Fitting an antibody to a looped surface of RnfH

How does a binder grip a surface made largely of loops, where exposed backbone, acidic and basic side chains, and small nonpolar patches lie close together? Polar groups give up water on binding and need partners in return. Here an antibody Fv faces that problem on the bacterial protein RnfH.

Target: MISIIIAYSTPEKQVEIPLTVEESCTLVVAVKRSGILQQFPEINLSQAIVGIHNKRTALDAGLRDGDRIEIYRPLTMDPKQARLLRAKRGKIRRMVRGEAG

Starting design: VH: DVQLQESGPSLVKPSQTLSLTCSVTGDSIEYGRWSWIRKFPGNRLEYMGFVSSKSRPGYNPSLKSRISITRDTSKNQYYLDLNSVTTEDTATYYCANEFASYWGQGTLVTVSA VL: DIVLTQSPATLSVTPGNSVSLSCRASQSVDIILHWYQQKSHESPRLLIKYVSDRVSGIPSRFSGSGSGTDFTLSINSVETEDFGMYFCQQRDSYQSTFGGGTKLEIK

Structure prediction before any mutation:
């Protein structure tokens, strides 16, 4: 078992959810098990920017003990831009997943 | 470019341990997860498990009592040990990086008397 | 474990025609679904990640769509080099699983 934290912030408050998961757990599984998506229905993982230790990270990336998963809200994005980016989600997901050369 | 290459015996007798090596060039196995995947006759793929430098290995529950995945970062190699094999373990064995964007060439291991 | 069911098991096509390959999941895998090609005597090759993101170097005739439980790999104007096995993979759970594969063969 490993201990991790799921973090998300809004203008009203910051939420950190501690979670104990199996070593084989991935970022997306941990986020889903934390209950944070139910607390904040505005989070859409196909559009979200996620990271570990301030680095953009793939949704199915593996975790380490002590990892702090950060879900970034696109606070500057208006509804029209959000719809446009969902139509182009392949590009956004590639950037968010932290696939680097 | 990243390259992975499997090595080990092609024939193993039932009840023995199947042992394979994955040699990696072009990337360090110190980072990320490094996987073993096998393909059975009939084209069924099975994810076997992974090794990571910063956590315990993760294993397919169907194999958990028989499998060990280890690493040697100084050699940039990682290893598969599968104990107590039967003819049902006959497969082509692949190593792959975490997101499976790179695969080894594969090595056929036949388990027979 | 999440079971991925690919259909059809075998698909015979004349080069130049277009095809669609199905992958269905026993429960939602969101967008964490990937497609691989494996030609005879070769290792699997990642074609498409996260449902629809073509990997660099993959021809534009390959495309993916779907979400949740129903996914499709489309090949527009099949070329002779495309014949082989195609597999889907989910990584939305602790245990990644693969579909049973679709064999694409010349008609």
């Amino acid at each position: 078992m490993i201990s991790i934290i799921i973090a998300y912030s809004t203008p009203e408050k910051q939420v950190e959810i501690p979670l104990t998961v199996e070593e084989s757990c991935t970022l997306v599984v941990a986020v889903k098990r934390s209950g944070i998506l139910q607390q904040f229905p505005e989070i859409n993982l196909s559009q979200a920017i996620v990271g570990i230790h301030n680095k953009r990270t793939a949704l199915d990336a593996g975790l380490r003990d002590g990892d702090r998963i950060e879900i970034y809200r696109p606070l500057t994005m208006d509804p029209k831009q959000a719809r446009l980016l969902r139509a182009k989600r392949g590009k956004i997901r590639r950037m968010v997943r932290g696939e680097a050369g | 470019d990243v390259q992975l290459q499997e090595s080990g015996p092609s024939l193993v007798k039932p009840s023995q341990t199947l042992s394979l090596t994955c040699s990696v060039t072009g990337d360090s196995i110190e980072y990320g997860r490094w996987s073993w995947i096998r393909k059975f006759p009939g084209n069924r793929l099975e994810y076997m498990g992974f090794v990571s430098s910063k956590s315990r290995p993760g294993y397919n529950p169907s194999l958990k009592s028989r499998i060990s995945i280890t690493r040697d970062t100084s050699k940039n190699q990682y290893y598969l040990d599968l104990n107590s094999v039967t003819t049902e373990d006959t497969a082509t064995y692949y190593c792959a990086n975490e997101f499976a964007s790179y695969w080894g060439q594969g090595t056929l291991v036949t388990v027979s008397a | 474990d999440i079971v991925l069911t690919q259909s059809p098991a075998t698909l015979s096509v004349t080069p130049g025609n277009s095809v669609s390959l199905s992958c269905r999941a026993s429960q939602s895998v969101d967008i964490i679904l990937h497609w691989y090609q494996q030609k005879s005597h070769e290792s699997p090759r990642l074609l498409i990640k996260y449902v629809s993101d073509r990997v660099s170097g993959i021809p534009s005739r390959f495309s993916g769509s779907g979400s949740g439980t129903d996914f499709t790999l489309s090949i527009n104007s099949v070329e002779t080099e495309d014949f082989g096995m195609y597999f889907c993979q989910q990584r939305d759970s602790y245990q990644s699983t693969f579909g049973g594969g679709t064999k694409l063969e010349i008609k």

The structures and binding effects described here, however plausible, are computed and have not been measured. Numbering runs sequentially along each chain, without an antibody numbering scheme. Each step modifies the incumbent, the best design so far, and is compared with it.

What do heavy-chain E98S and F99I do together with light-chain K49R? In CDR-H3, E98 hydrogen-bonds to the backbone of target G62, and F99 rests against target A58, D60 and A61. Framework residue K49 touches target E99. Computed binding goes down sharply, and the starting design stays. No reliable pose emerges, so shortening the CDR-H3 side chains is only a possible cause.

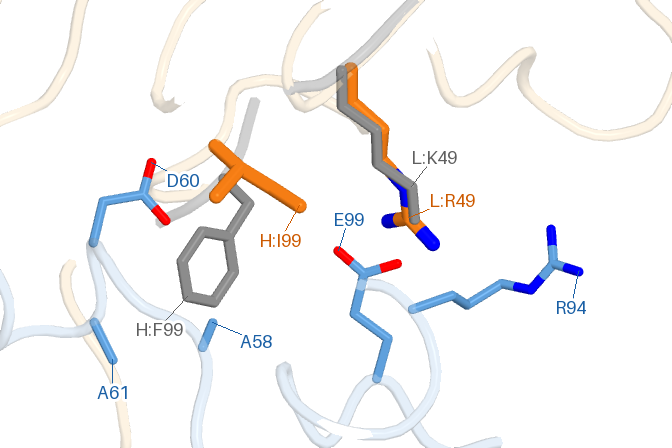
Heavy-chain F99I and light-chain K49R near target A58, D60, A61 and E99, with old side chains gray, new ones orange and target residues blue. The close-ups each come from a single predicted structure, whose polar contacts are dashed; the text follows the consensus of the predictions, so the two can differ.

Can tyrosine serve in CDR-H2, through heavy-chain R56Y? The arginine lies against target E23 and forms a salt bridge with it. Predicted affinity is about the same, and the substitution is not kept. Tyrosine still touches E23, suggesting that ring contact can stand in for this charge pair.

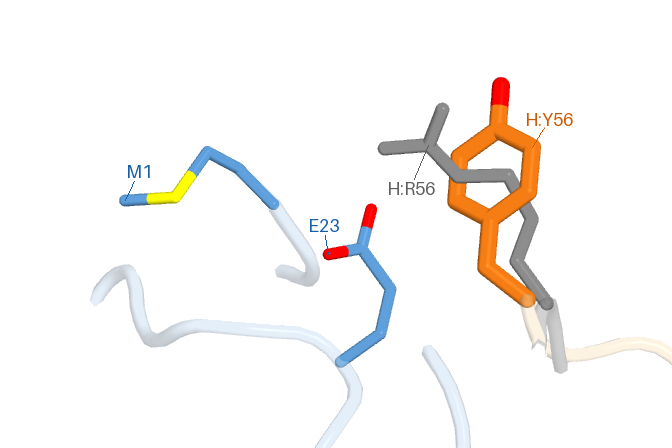
Heavy-chain R56Y with target M1 and E23.

What follows from heavy-chain F50I with light-chain I31V and I32V? F50 contacts target S24, while in CDR-L1, I31 meets target S46 and I32 meets target V28, L59 and D60. The trio is predicted to diminish binding and is dropped. The pose is uncertain, but all three side chains shrink, which may loosen the fit.

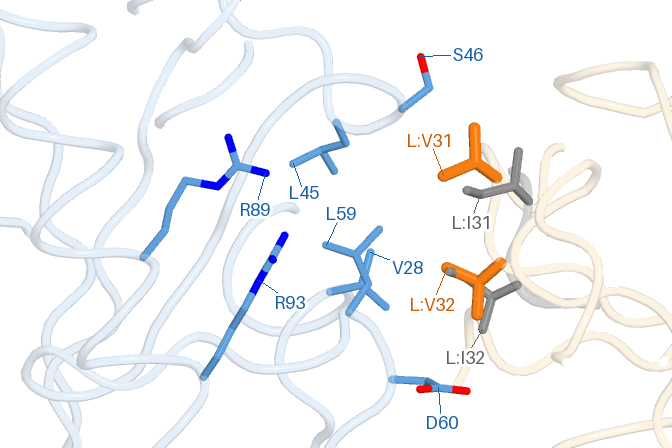
Light-chain I31V and I32V near target V28, S46, L59 and D60.

Does light-chain S52K matter, given that this CDR-L2 serine has no steady contact with the target? Computed binding goes up, and the variant becomes the incumbent. Lysine makes no steady contact either, so the contacts leave the gain unexplained.

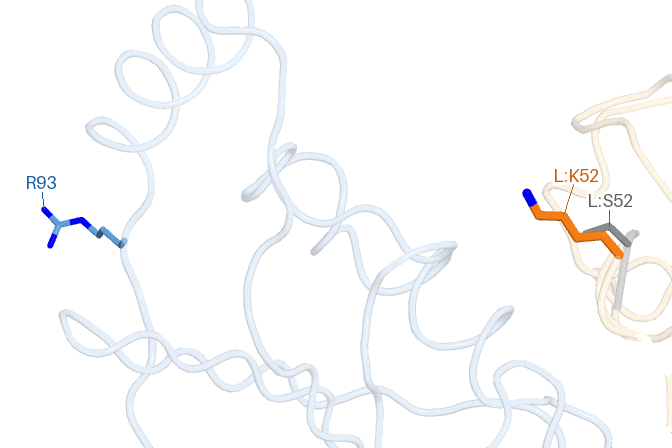
Light-chain S52K with target R93.

How does CDR-H2 respond to heavy-chain S53E, K54S and R56Y together? S53 has no regular partner, K54 touches target R64, and R56 touches target E23. Predicted affinity increases, and all three are carried forward. In a shifted pose, E53 forms a salt bridge with R64, S54 grazes E23, and Y56 covers E23 and target S24. Heavy-chain F99 also reaches target V96 and R97. Offering R64 an acid in place of a lysine plausibly helps, though no substitution can take sole credit.

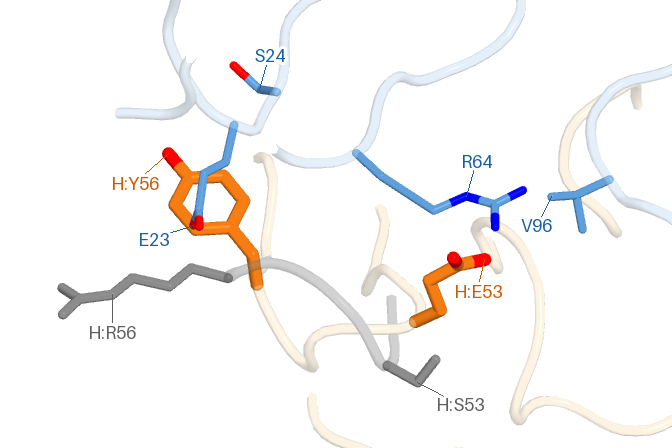
Heavy-chain S53E and R56Y with target E23, S24 and R64.

What happens in CDR-L3 with light-chain Y94E? In the incumbent, this tyrosine leans on target S24 and C25. The substitution is predicted to boost binding and joins the incumbent. Glutamate lies against target V29 and forms a salt bridge with target R33. That charge pair probably accounts for the gain, which comes even as heavy-chain F99 loses contact with target V96, R97 and G98.

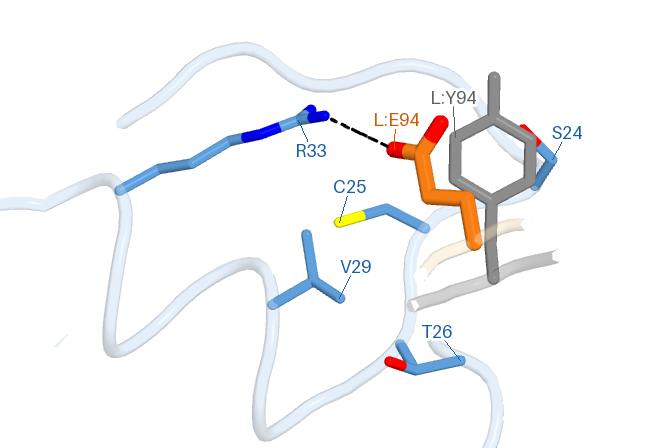
Light-chain Y94E among target S24, C25, V29 and R33.

What does reversing a charge with heavy-chain E98R do? The glutamate hydrogen-bonds to the backbone of target G62. Computed binding goes down steeply, so glutamate stays. No dependable pose is found. Arginine is bulkier and cannot accept a hydrogen bond from a backbone NH, either of which could matter.

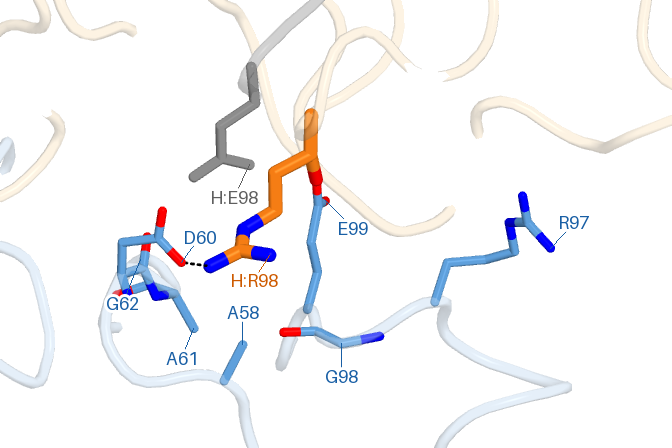
Heavy-chain E98R near target D60, A61 and G62.

How does a ring fare in CDR-L1, with light-chain D30Y? By now the aspartate only brushes target K32. Predicted affinity hardly moves, and the incumbent stands. Tyrosine contacts target K32 and L45, and light-chain I32 picks up target V28. Added contact at this edge apparently buys little.

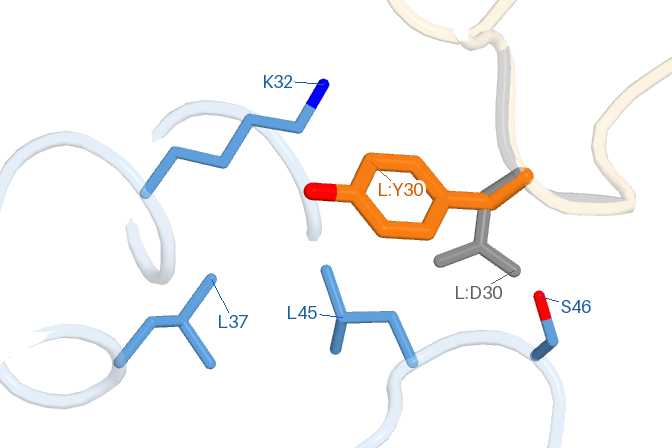
Light-chain D30Y with target K32 and L45.

What if light-chain D30Y comes with light-chain Y50M and D92Y? D30 skims target K32, Y50 touches and hydrogen-bonds to target D60, and D92 forms a salt bridge with K32. Predicted affinity decreases greatly, and none is kept. The pose moves, placing Y30 against target L45, M50 against target L59 and D60, and Y92 against target V28 and K32. Since D30Y alone is neutral, the lost hydrogen bond and salt bridge are the likelier causes.

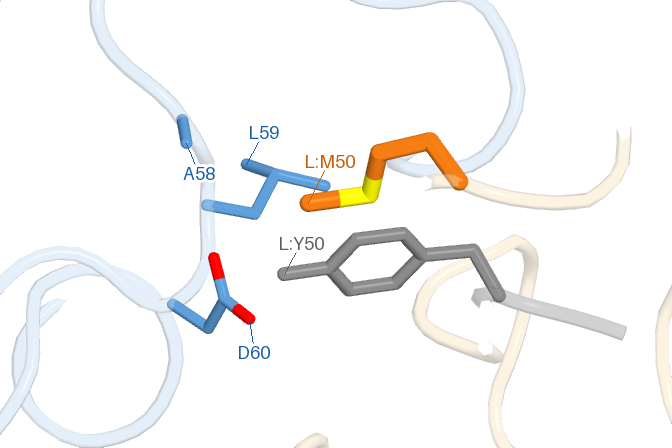
Light-chain Y50M with target A58, L59 and D60.

What is the effect of heavy-chain R33I in CDR-H1? This arginine hydrogen-bonds to the backbone of target E23, S24 and C25, and rests on target S24 and G62. The substitution is predicted to diminish binding severely and is discarded. There is no trustworthy pose, but isoleucine has no side-chain donors, so it presumably leaves the loop's carbonyls without a partner.

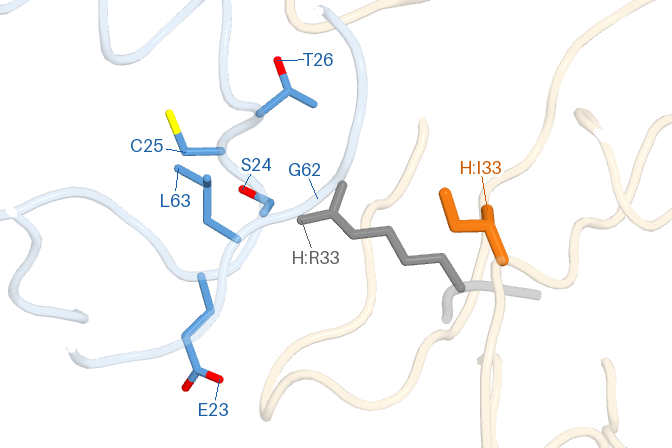
Heavy-chain R33I near target E23, S24, C25 and G62.

Can an amide replace the acid that bonds to the backbone of target G62, as in heavy-chain E98N? Computed binding goes down, and E98 remains. Asparagine finds no steady partner, and heavy-chain R33 loses its contact with G62. With arginine also faring poorly here, the site seems to need both glutamate's reach and its ability to accept a hydrogen bond.

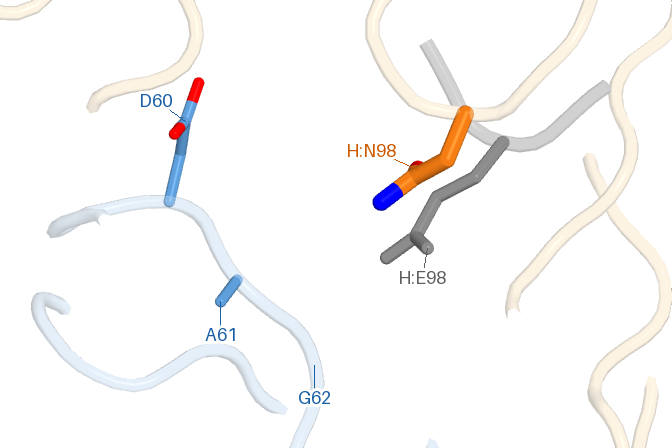
Heavy-chain E98N with target D60, A61 and G62.

What comes of heavy-chain G58F, at a CDR-H2 glycine with no steady target contact? Computed binding is essentially level, so glycine is retained. The ring meets target S24 and heavy-chain Y56 gains a hydrogen bond to target E22, while light-chain E94 loses contact with target V29. These changes may offset each other.

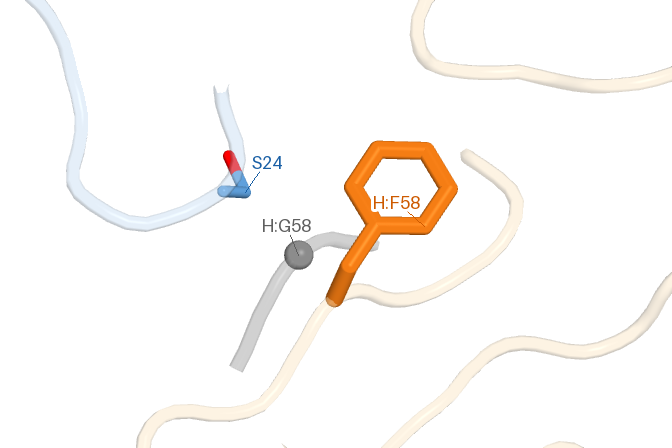
Heavy-chain G58F with target S24.

How does heavy-chain S55G combine with light-chain D30Y and D92Y? S55 has no lasting contact, D30 grazes target K32, and D92 pairs with that lysine's charge. Predicted affinity decreases, leaving the incumbent in place. G55 has no steady partner, Y30 meets target L45, and Y92 meets target V28 and K32. The heavy chain loses some contact with target A58, G62 and R64. The missing salt bridge is again a suspect, though the flexible glycine could contribute.

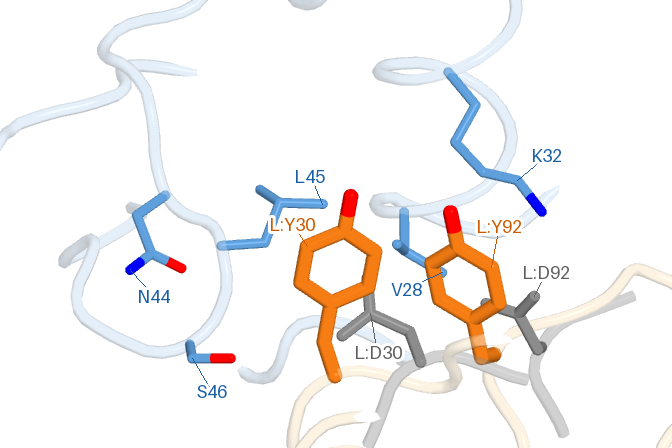
Light-chain D30Y and D92Y with target V28, K32 and L45.

What about heavy-chain G58Y with light-chain D92Y and Q95P? Of the original residues, only D92 engages the target steadily, through its salt bridge to K32. Computed binding goes down a long way, and the set is dropped. In an altered pose, Y58 touches target S24, Y92 touches target V28 and K32, and P95 has no steady contact. Light-chain E94 also loses target V29 and R33. Proline may reshape CDR-L3, and the loss of both its salt bridges could explain the fall.

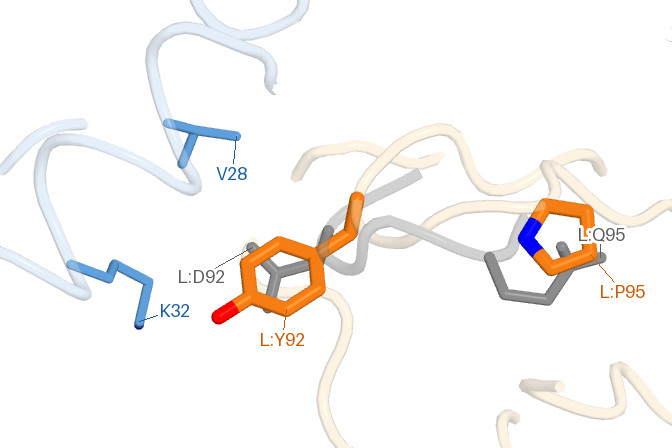
Light-chain D92Y and Q95P with target V28 and K32.

Where does heavy-chain F99Y lead alongside light-chain D92Y and E94V? F99 sits on target A58, D60 and A61, D92 pairs with target K32, and E94 touches target V29 and pairs with target R33. Predicted affinity decreases markedly, and the incumbent holds. The binder shifts, and Y99 keeps only A58. Y92 contacts target V28 and V29 and makes a backbone hydrogen bond with target T26, while V94 touches target S24 and T26. Heavy-chain R33 loses its bonds to target E23 and S24. The new contacts seem a poor exchange for these polar ones.

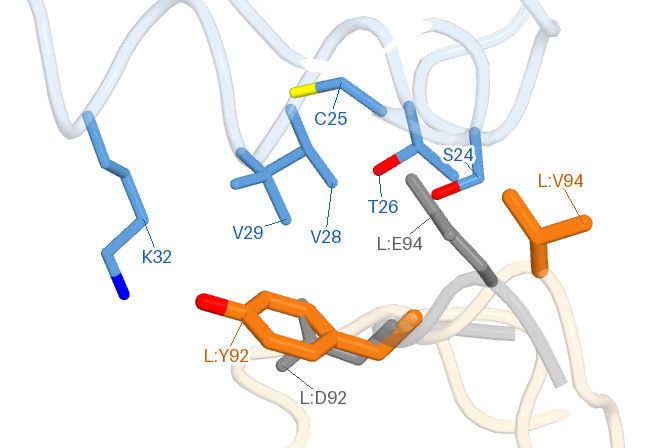
Light-chain D92Y and E94V with target T26, V28, V29 and K32.

The best design therefore carries light-chain S52K and Y94E with heavy-chain S53E, K54S and R56Y. Its interface is confidently modelled, and its predicted binding is far stronger than at the start.

Final design: VH: DVQLQESGPSLVKPSQTLSLTCSVTGDSIEYGRWSWIRKFPGNRLEYMGFVSESSYPGYNPSLKSRISITRDTSKNQYYLDLNSVTTEDTATYYCANEFASYWGQGTLVTVSA VL: DIVLTQSPATLSVTPGNSVSLSCRASQSVDIILHWYQQKSHESPRLLIKYVKDRVSGIPSRFSGSGSGTDFTLSINSVETEDFGMYFCQQRDSEQSTFGGGTKLEIK

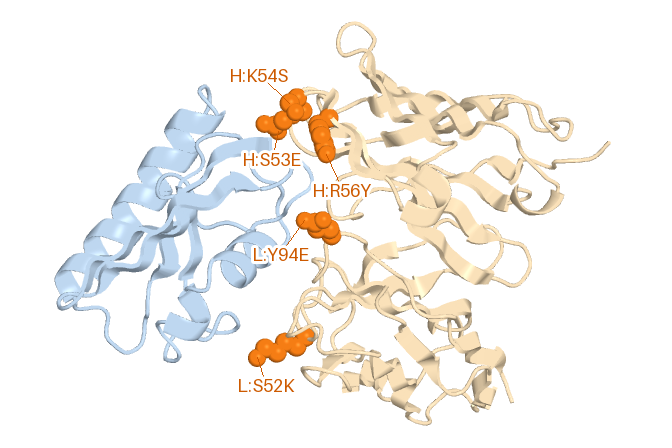
The final complex, with the target pale blue, the binder pale orange and the substituted side chains as orange spheres.

The predictions favor matched polar partners on this target. Heavy-chain position 33 wants arginine for the backbone of target E23 to C25, and heavy-chain 98 wants glutamate for the backbone of target G62. Acids suit light-chain 94, facing target R33, and probably light-chain 92 and heavy-chain 53, facing target K32 and R64, although those two are changed only in combinations. Lysine is favored at light-chain 52, for no evident reason.

The best model also surrounds target D60 with hydrogen bonds from light-chain H34, Y50 and R91, the last adding a salt bridge. Heavy-chain F50 and F99 and light-chain I31 and I32 supply nonpolar contact. The predictions discourage shrinking these side chains in groups or trading polar partners for hydrophobic bulk, and they offer little reward for extra rings at light-chain 30 or heavy-chain 58.